Scientist: The target is a DUF6888 domain-containing protein from Cyanophyceae.

Target sequence: MRLKSVSVVKIKTGMPTTEQLQSLYRVSYQLTYTMLQPIHLICIDNRTKNLYILAGYEEELEFQIKPNGEVI

Starting binder: NENTKKDVKLFIMKYIIVGALKLMRKKGMSPKEAFKEMVKRAIAAAKEKYPEQEGIDEIAEKAIKAAKEWFERKGIKVN

All structures and outcomes here are computed predictions, not measurements.

Binder V18, in helix 1, packs against target M35, Q37 and L61. What does V18K do?

Colleague: It underperforms the starting design in silico, with no reliable binding pose. A charge is probably unwelcome beside the nonpolar M35 and L61.

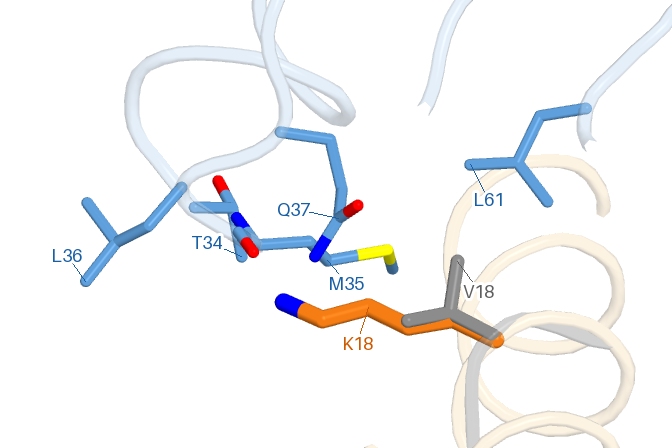
V18K overlaid on the earlier pose near target M35, Q37 and L61, with the old side chain gray, the new one orange and target residues blue. In every panel, a dashed line is a polar contact in that particular model; the text counts only contacts that most of the models share.

Scientist: Binder R73, in helix 3, rests against target I72. What about R73Y?

Colleague: The variant is predicted to bind more weakly, and its placement is uncertain. A rigid ring may not reproduce the packing of arginine's flexible chain.

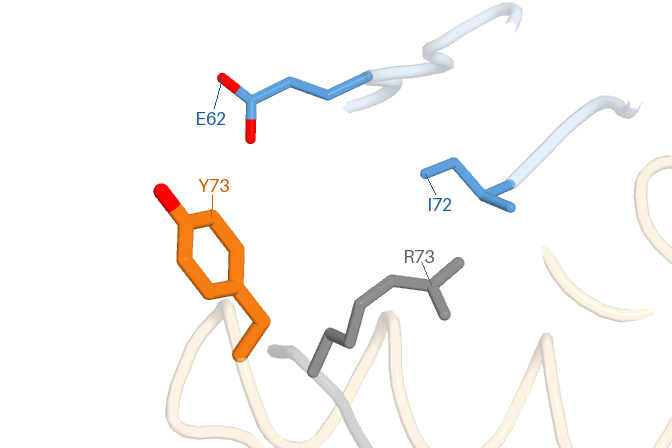
R73Y with target E62 and I72.

Scientist: Binder D7, in helix 1, has a backbone hydrogen bond with target Q30. How does D7S fare?

Colleague: It underperforms in silico and finds no convincing pose. A backbone bond doesn't readily explain that, though losing a negative charge near target R26 might.

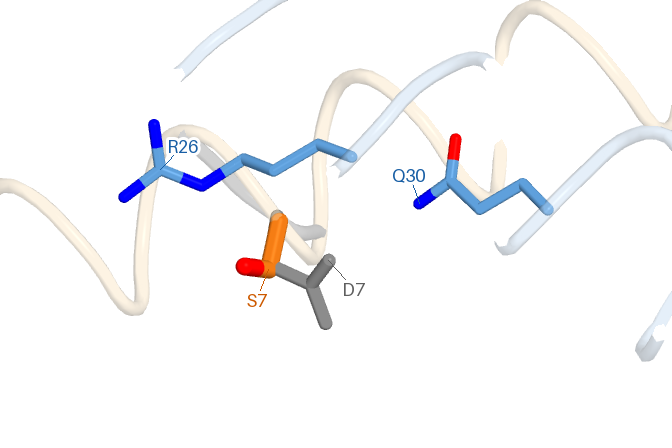
D7S overlaid on the earlier pose, with target R26 and Q30.

Scientist: Binder I43, in helix 2, makes no lasting target contact. And I43V?

Colleague: Predicted binding is about the same. Valine also stays off the interface, and the mutation isn't kept.

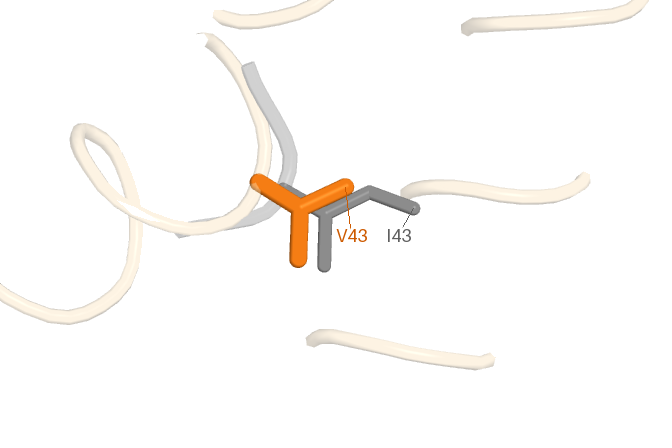
I43V, with no target residue close enough to show.

Scientist: Binder L10, in helix 1, lies against target R26 and V71. What happens with L10V?

Colleague: It performs comparably in silico and isn't adopted. Valine touches target R26, V27 and Q30, while binder F11 packs against Q30 and binder Y50 hydrogen-bonds to it. Those gains may offset losing V71 and bringing binder K6 near the like charge of R26.

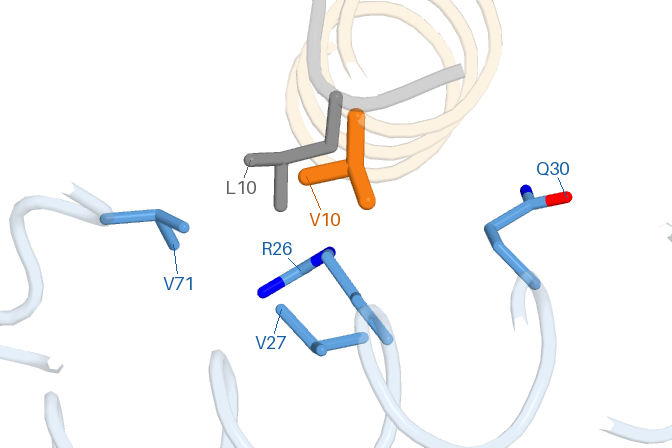
L10V with target R26, V27, Q30 and V71.

Scientist: Binder K22, in helix 1, has no persistent partner on the target. What about K22R?

Colleague: Predicted binding hardly changes, so lysine stays. Arginine grazes target M35 and Q37, and binder W70 gains packing with target E62, apparently too little to matter.

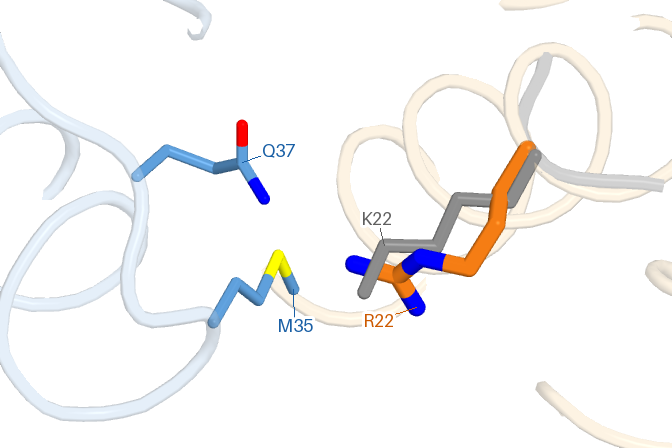
K22R with target M35 and Q37.

Scientist: Binder K6, in helix 1, leans on target R26. How does K6Y do?

Colleague: Weaker binding is predicted, with no dependable pose. The bulky ring may fit beside R26 less easily than a flexible lysine.

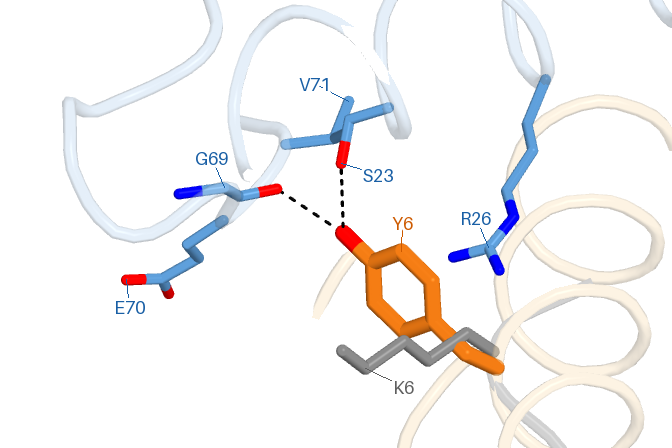
K6Y with target S23, R26 and V71.

Scientist: Back to binder V18, against target M35, Q37 and L61. What does V18A do?

Colleague: It underperforms in silico, and the binder has no clear placement. Alanine is probably too small to fill the space, so being nonpolar seems insufficient here.

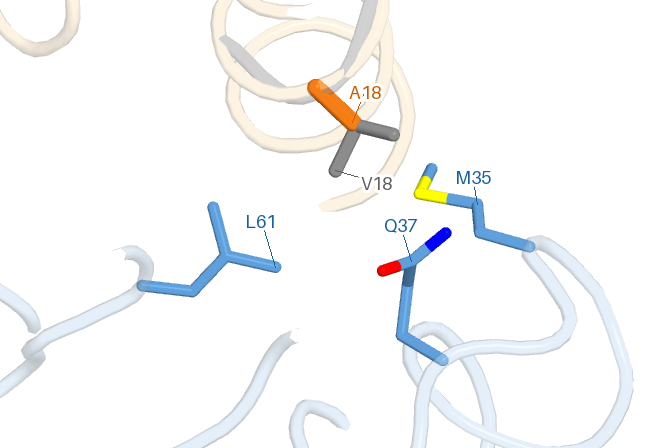
V18A overlaid on the earlier pose, with target M35, Q37 and L61.

Scientist: What if binder R73, which packs against target I72, is changed by R73S?

Colleague: The variant is predicted to bind more weakly, without a trustworthy pose. Serine likely cannot reach I72.

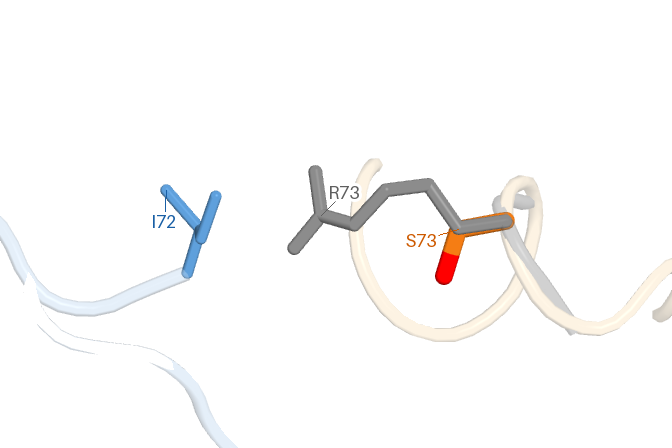
R73S overlaid on the earlier pose, with target I72.

Scientist: And R73T, at that same contact with target I72?

Colleague: It underperforms in silico too, leaving the pose unresolved. All three replacements lack arginine's long, flexible chain and its charge, so either could be what matters.

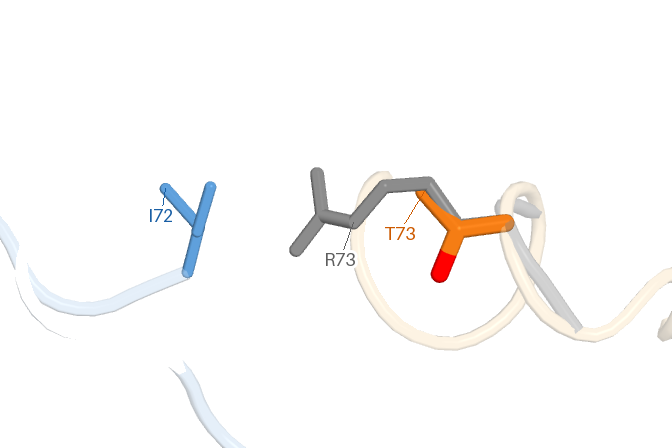
R73T overlaid on the earlier pose, with target I72.

Scientist: Binder I17, in helix 1, sits against target F63. What about I17V?

Colleague: Predicted binding weakens, and no reliable pose emerges. Valine is only one carbon smaller, which suggests that close packing against this ring matters.

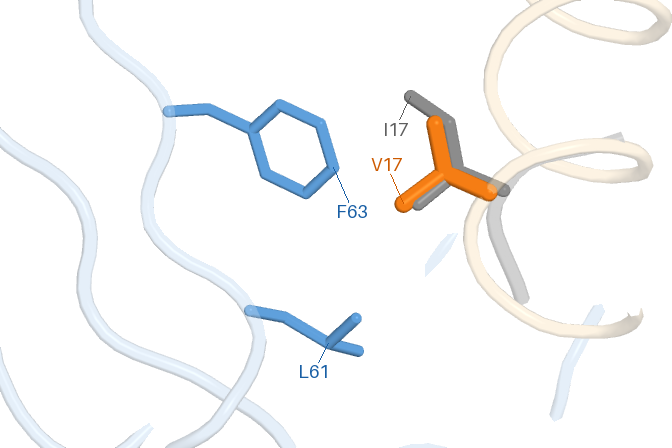
I17V with target L61 and F63.

Scientist: Binder N3, at the start of helix 1, hydrogen-bonds to target R26. What does N3E do?

Colleague: It outperforms the starting design in silico and becomes the current lead. E3 forms a salt bridge and a backbone hydrogen bond with R26. Pairing opposite charges likely holds this end of the helix better than a neutral amide does.

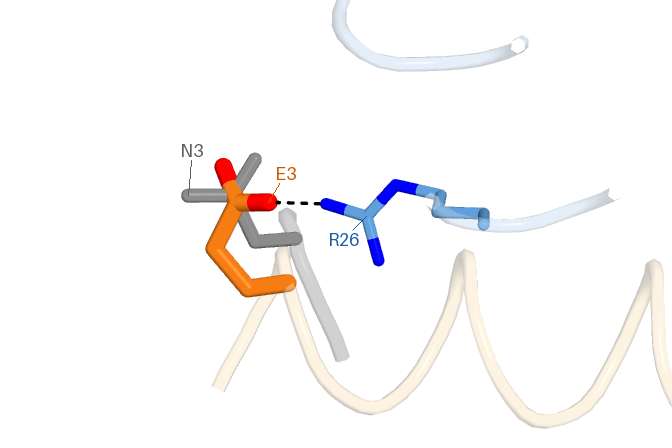
N3E with target R26.

Scientist: With N3E in place, binder L10 contacts target R26 and V71. How does L10H fare?

Colleague: It is predicted to bind much more weakly than the current lead, with no credible pose. A polar, rigid ring probably fits poorly where leucine and valine both pack.

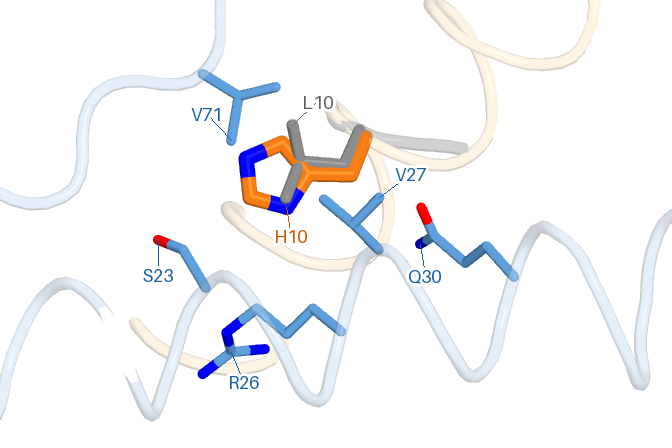
L10H overlaid on the earlier pose, with target R26, V27, Q30 and V71.

Scientist: Now V18K on the current lead, replacing the valine against target M35, Q37 and L61?

Colleague: It underperforms by a wide margin in silico, again with uncertain placement. The salt bridge at binder E3 apparently cannot compensate for a charge in this patch.

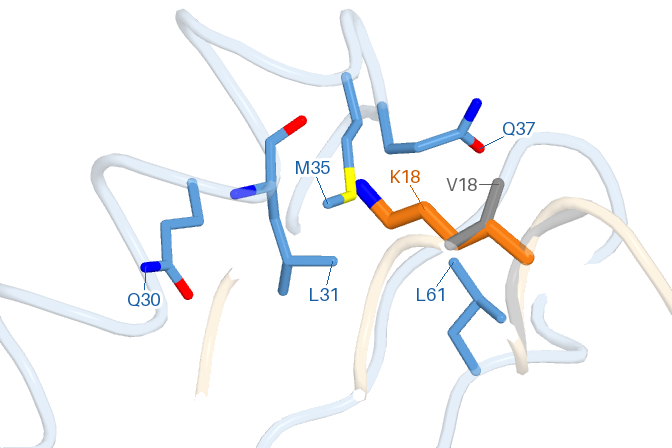
V18K overlaid on the earlier pose, with target L31, M35, Q37 and L61.

Scientist: Binder K14, in helix 1, packs against target V27, M35 and F63. What about K14L?

Colleague: The variant is predicted to bind much more tightly, making N3E+K14L the current lead. Leucine packs against target L31 and F63, and binder L10 gains contact with target V27. Lysine sat among nonpolar side chains, so leucine likely fills the site without the cost of burying a charge.

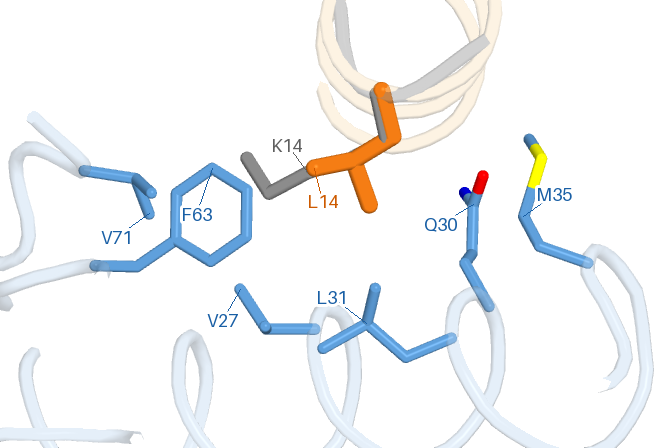
K14L with target V27, L31, M35 and F63.

Scientist: In this lead, binder V18 touches target Q37 and L61. What does V18L do?

Colleague: It roughly matches the current lead in silico, so valine stays. Leucine keeps both contacts and adds target M35. With lysine and alanine in mind, the position seems to need a nonpolar side chain at least as large as valine.

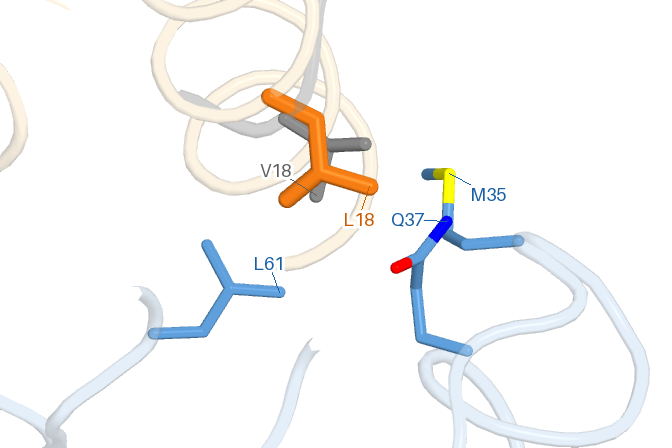
V18L with target M35, Q37 and L61.

Scientist: Binder K74, in helix 3, forms a salt bridge with target E62. And K74R?

Colleague: Predicted binding is essentially unchanged, and the mutation isn't carried forward. Arginine keeps the bridge, packs against E62 and hydrogen-bonds to its backbone. Binder L21 gains contact with target E60, while binder F11 trades its backbone hydrogen bond with target Q30 for packing. Either positive side chain seems adequate.

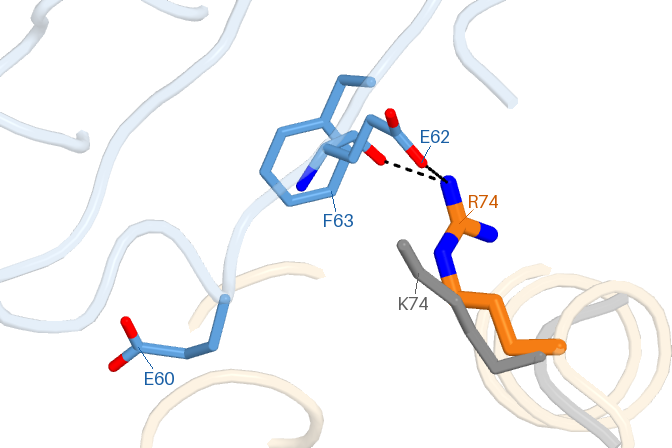
K74R with target E60, E62 and F63.

Scientist: Binder D57, in helix 3, has no stable target contact. What about D57E?

Colleague: It makes little difference in silico and isn't retained. Glutamate keeps the charge and likewise stays away from the target.

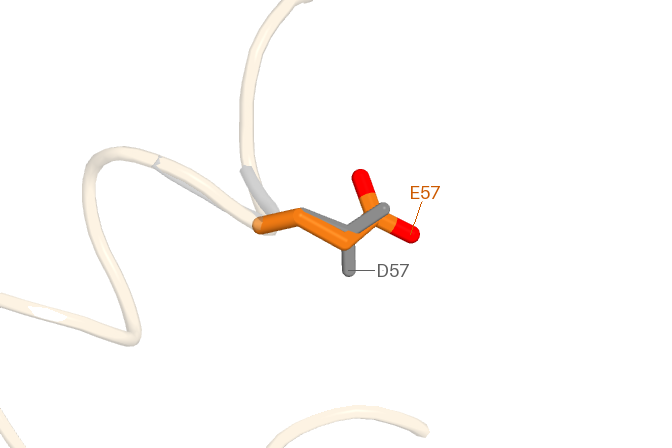
D57E, with no target residue near enough to show.

Scientist: Binder L10 now packs against target R26, V27, Q30 and V71. How does L10K do?

Colleague: It underperforms the current lead in silico. Lysine keeps R26, V27 and V71 but loses Q30. Binder F11 gains packing with Q30, and binder L14 with V27 and Q30, but binder D7 and F11 lose their backbone hydrogen bonds with Q30. Those losses, or a positive charge beside R26, may be responsible.

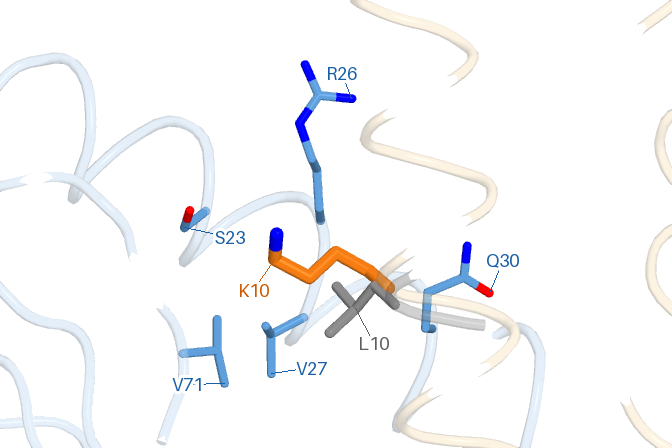
L10K with target R26, V27, Q30 and V71.

Scientist: Which design is best overall?

Colleague: N3E+K14L, which is predicted to bind much more tightly than the starting design, with a confidently modelled interface.

Its sequence: NEETKKDVKLFIMLYIIVGALKLMRKKGMSPKEAFKEMVKRAIAAAKEKYPEQEGIDEIAEKAIKAAKEWFERKGIKVN

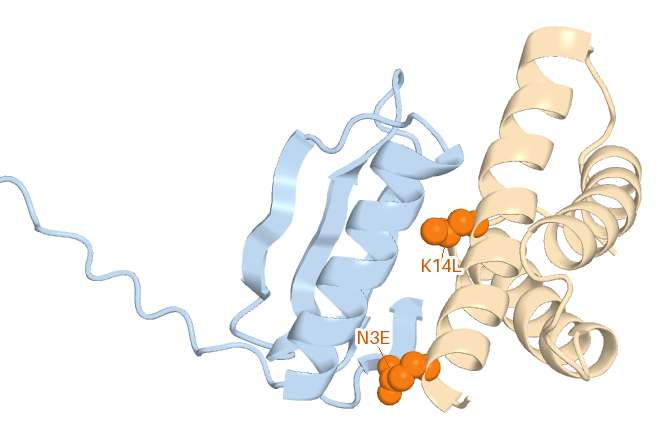
The final complex, with the target pale blue, the binder pale orange and the side chains changed by N3E+K14L as orange spheres.

Scientist: So what does this target want from a binder?

Colleague: The predictions favor a nonpolar face on binder helix 1, covering target V27, L31, M35, L61 and F63. That means leucine at binder position 14, leucine or valine at 10 and 18, and isoleucine at 17. Binder F11 and Y15 also cover target M35, and binder W70 meets target F63, though none of these was varied.

Around that face, they favor complementary charges: binder E3 and D7 pair with target R26, and lysine or arginine at binder position 74 pairs with target E62. Binder R25 also bridges to target E58, but is untested. Long, flexible side chains appear preferable at binder K6 and R73.

The predictions disfavor lysine at binder positions 10, 14 and 18, histidine at 10, tyrosine at 6, serine at 7, replacing R73 with tyrosine, serine or threonine, and shrinking I17 or V18. Conservative changes away from the interface offer no predicted gain.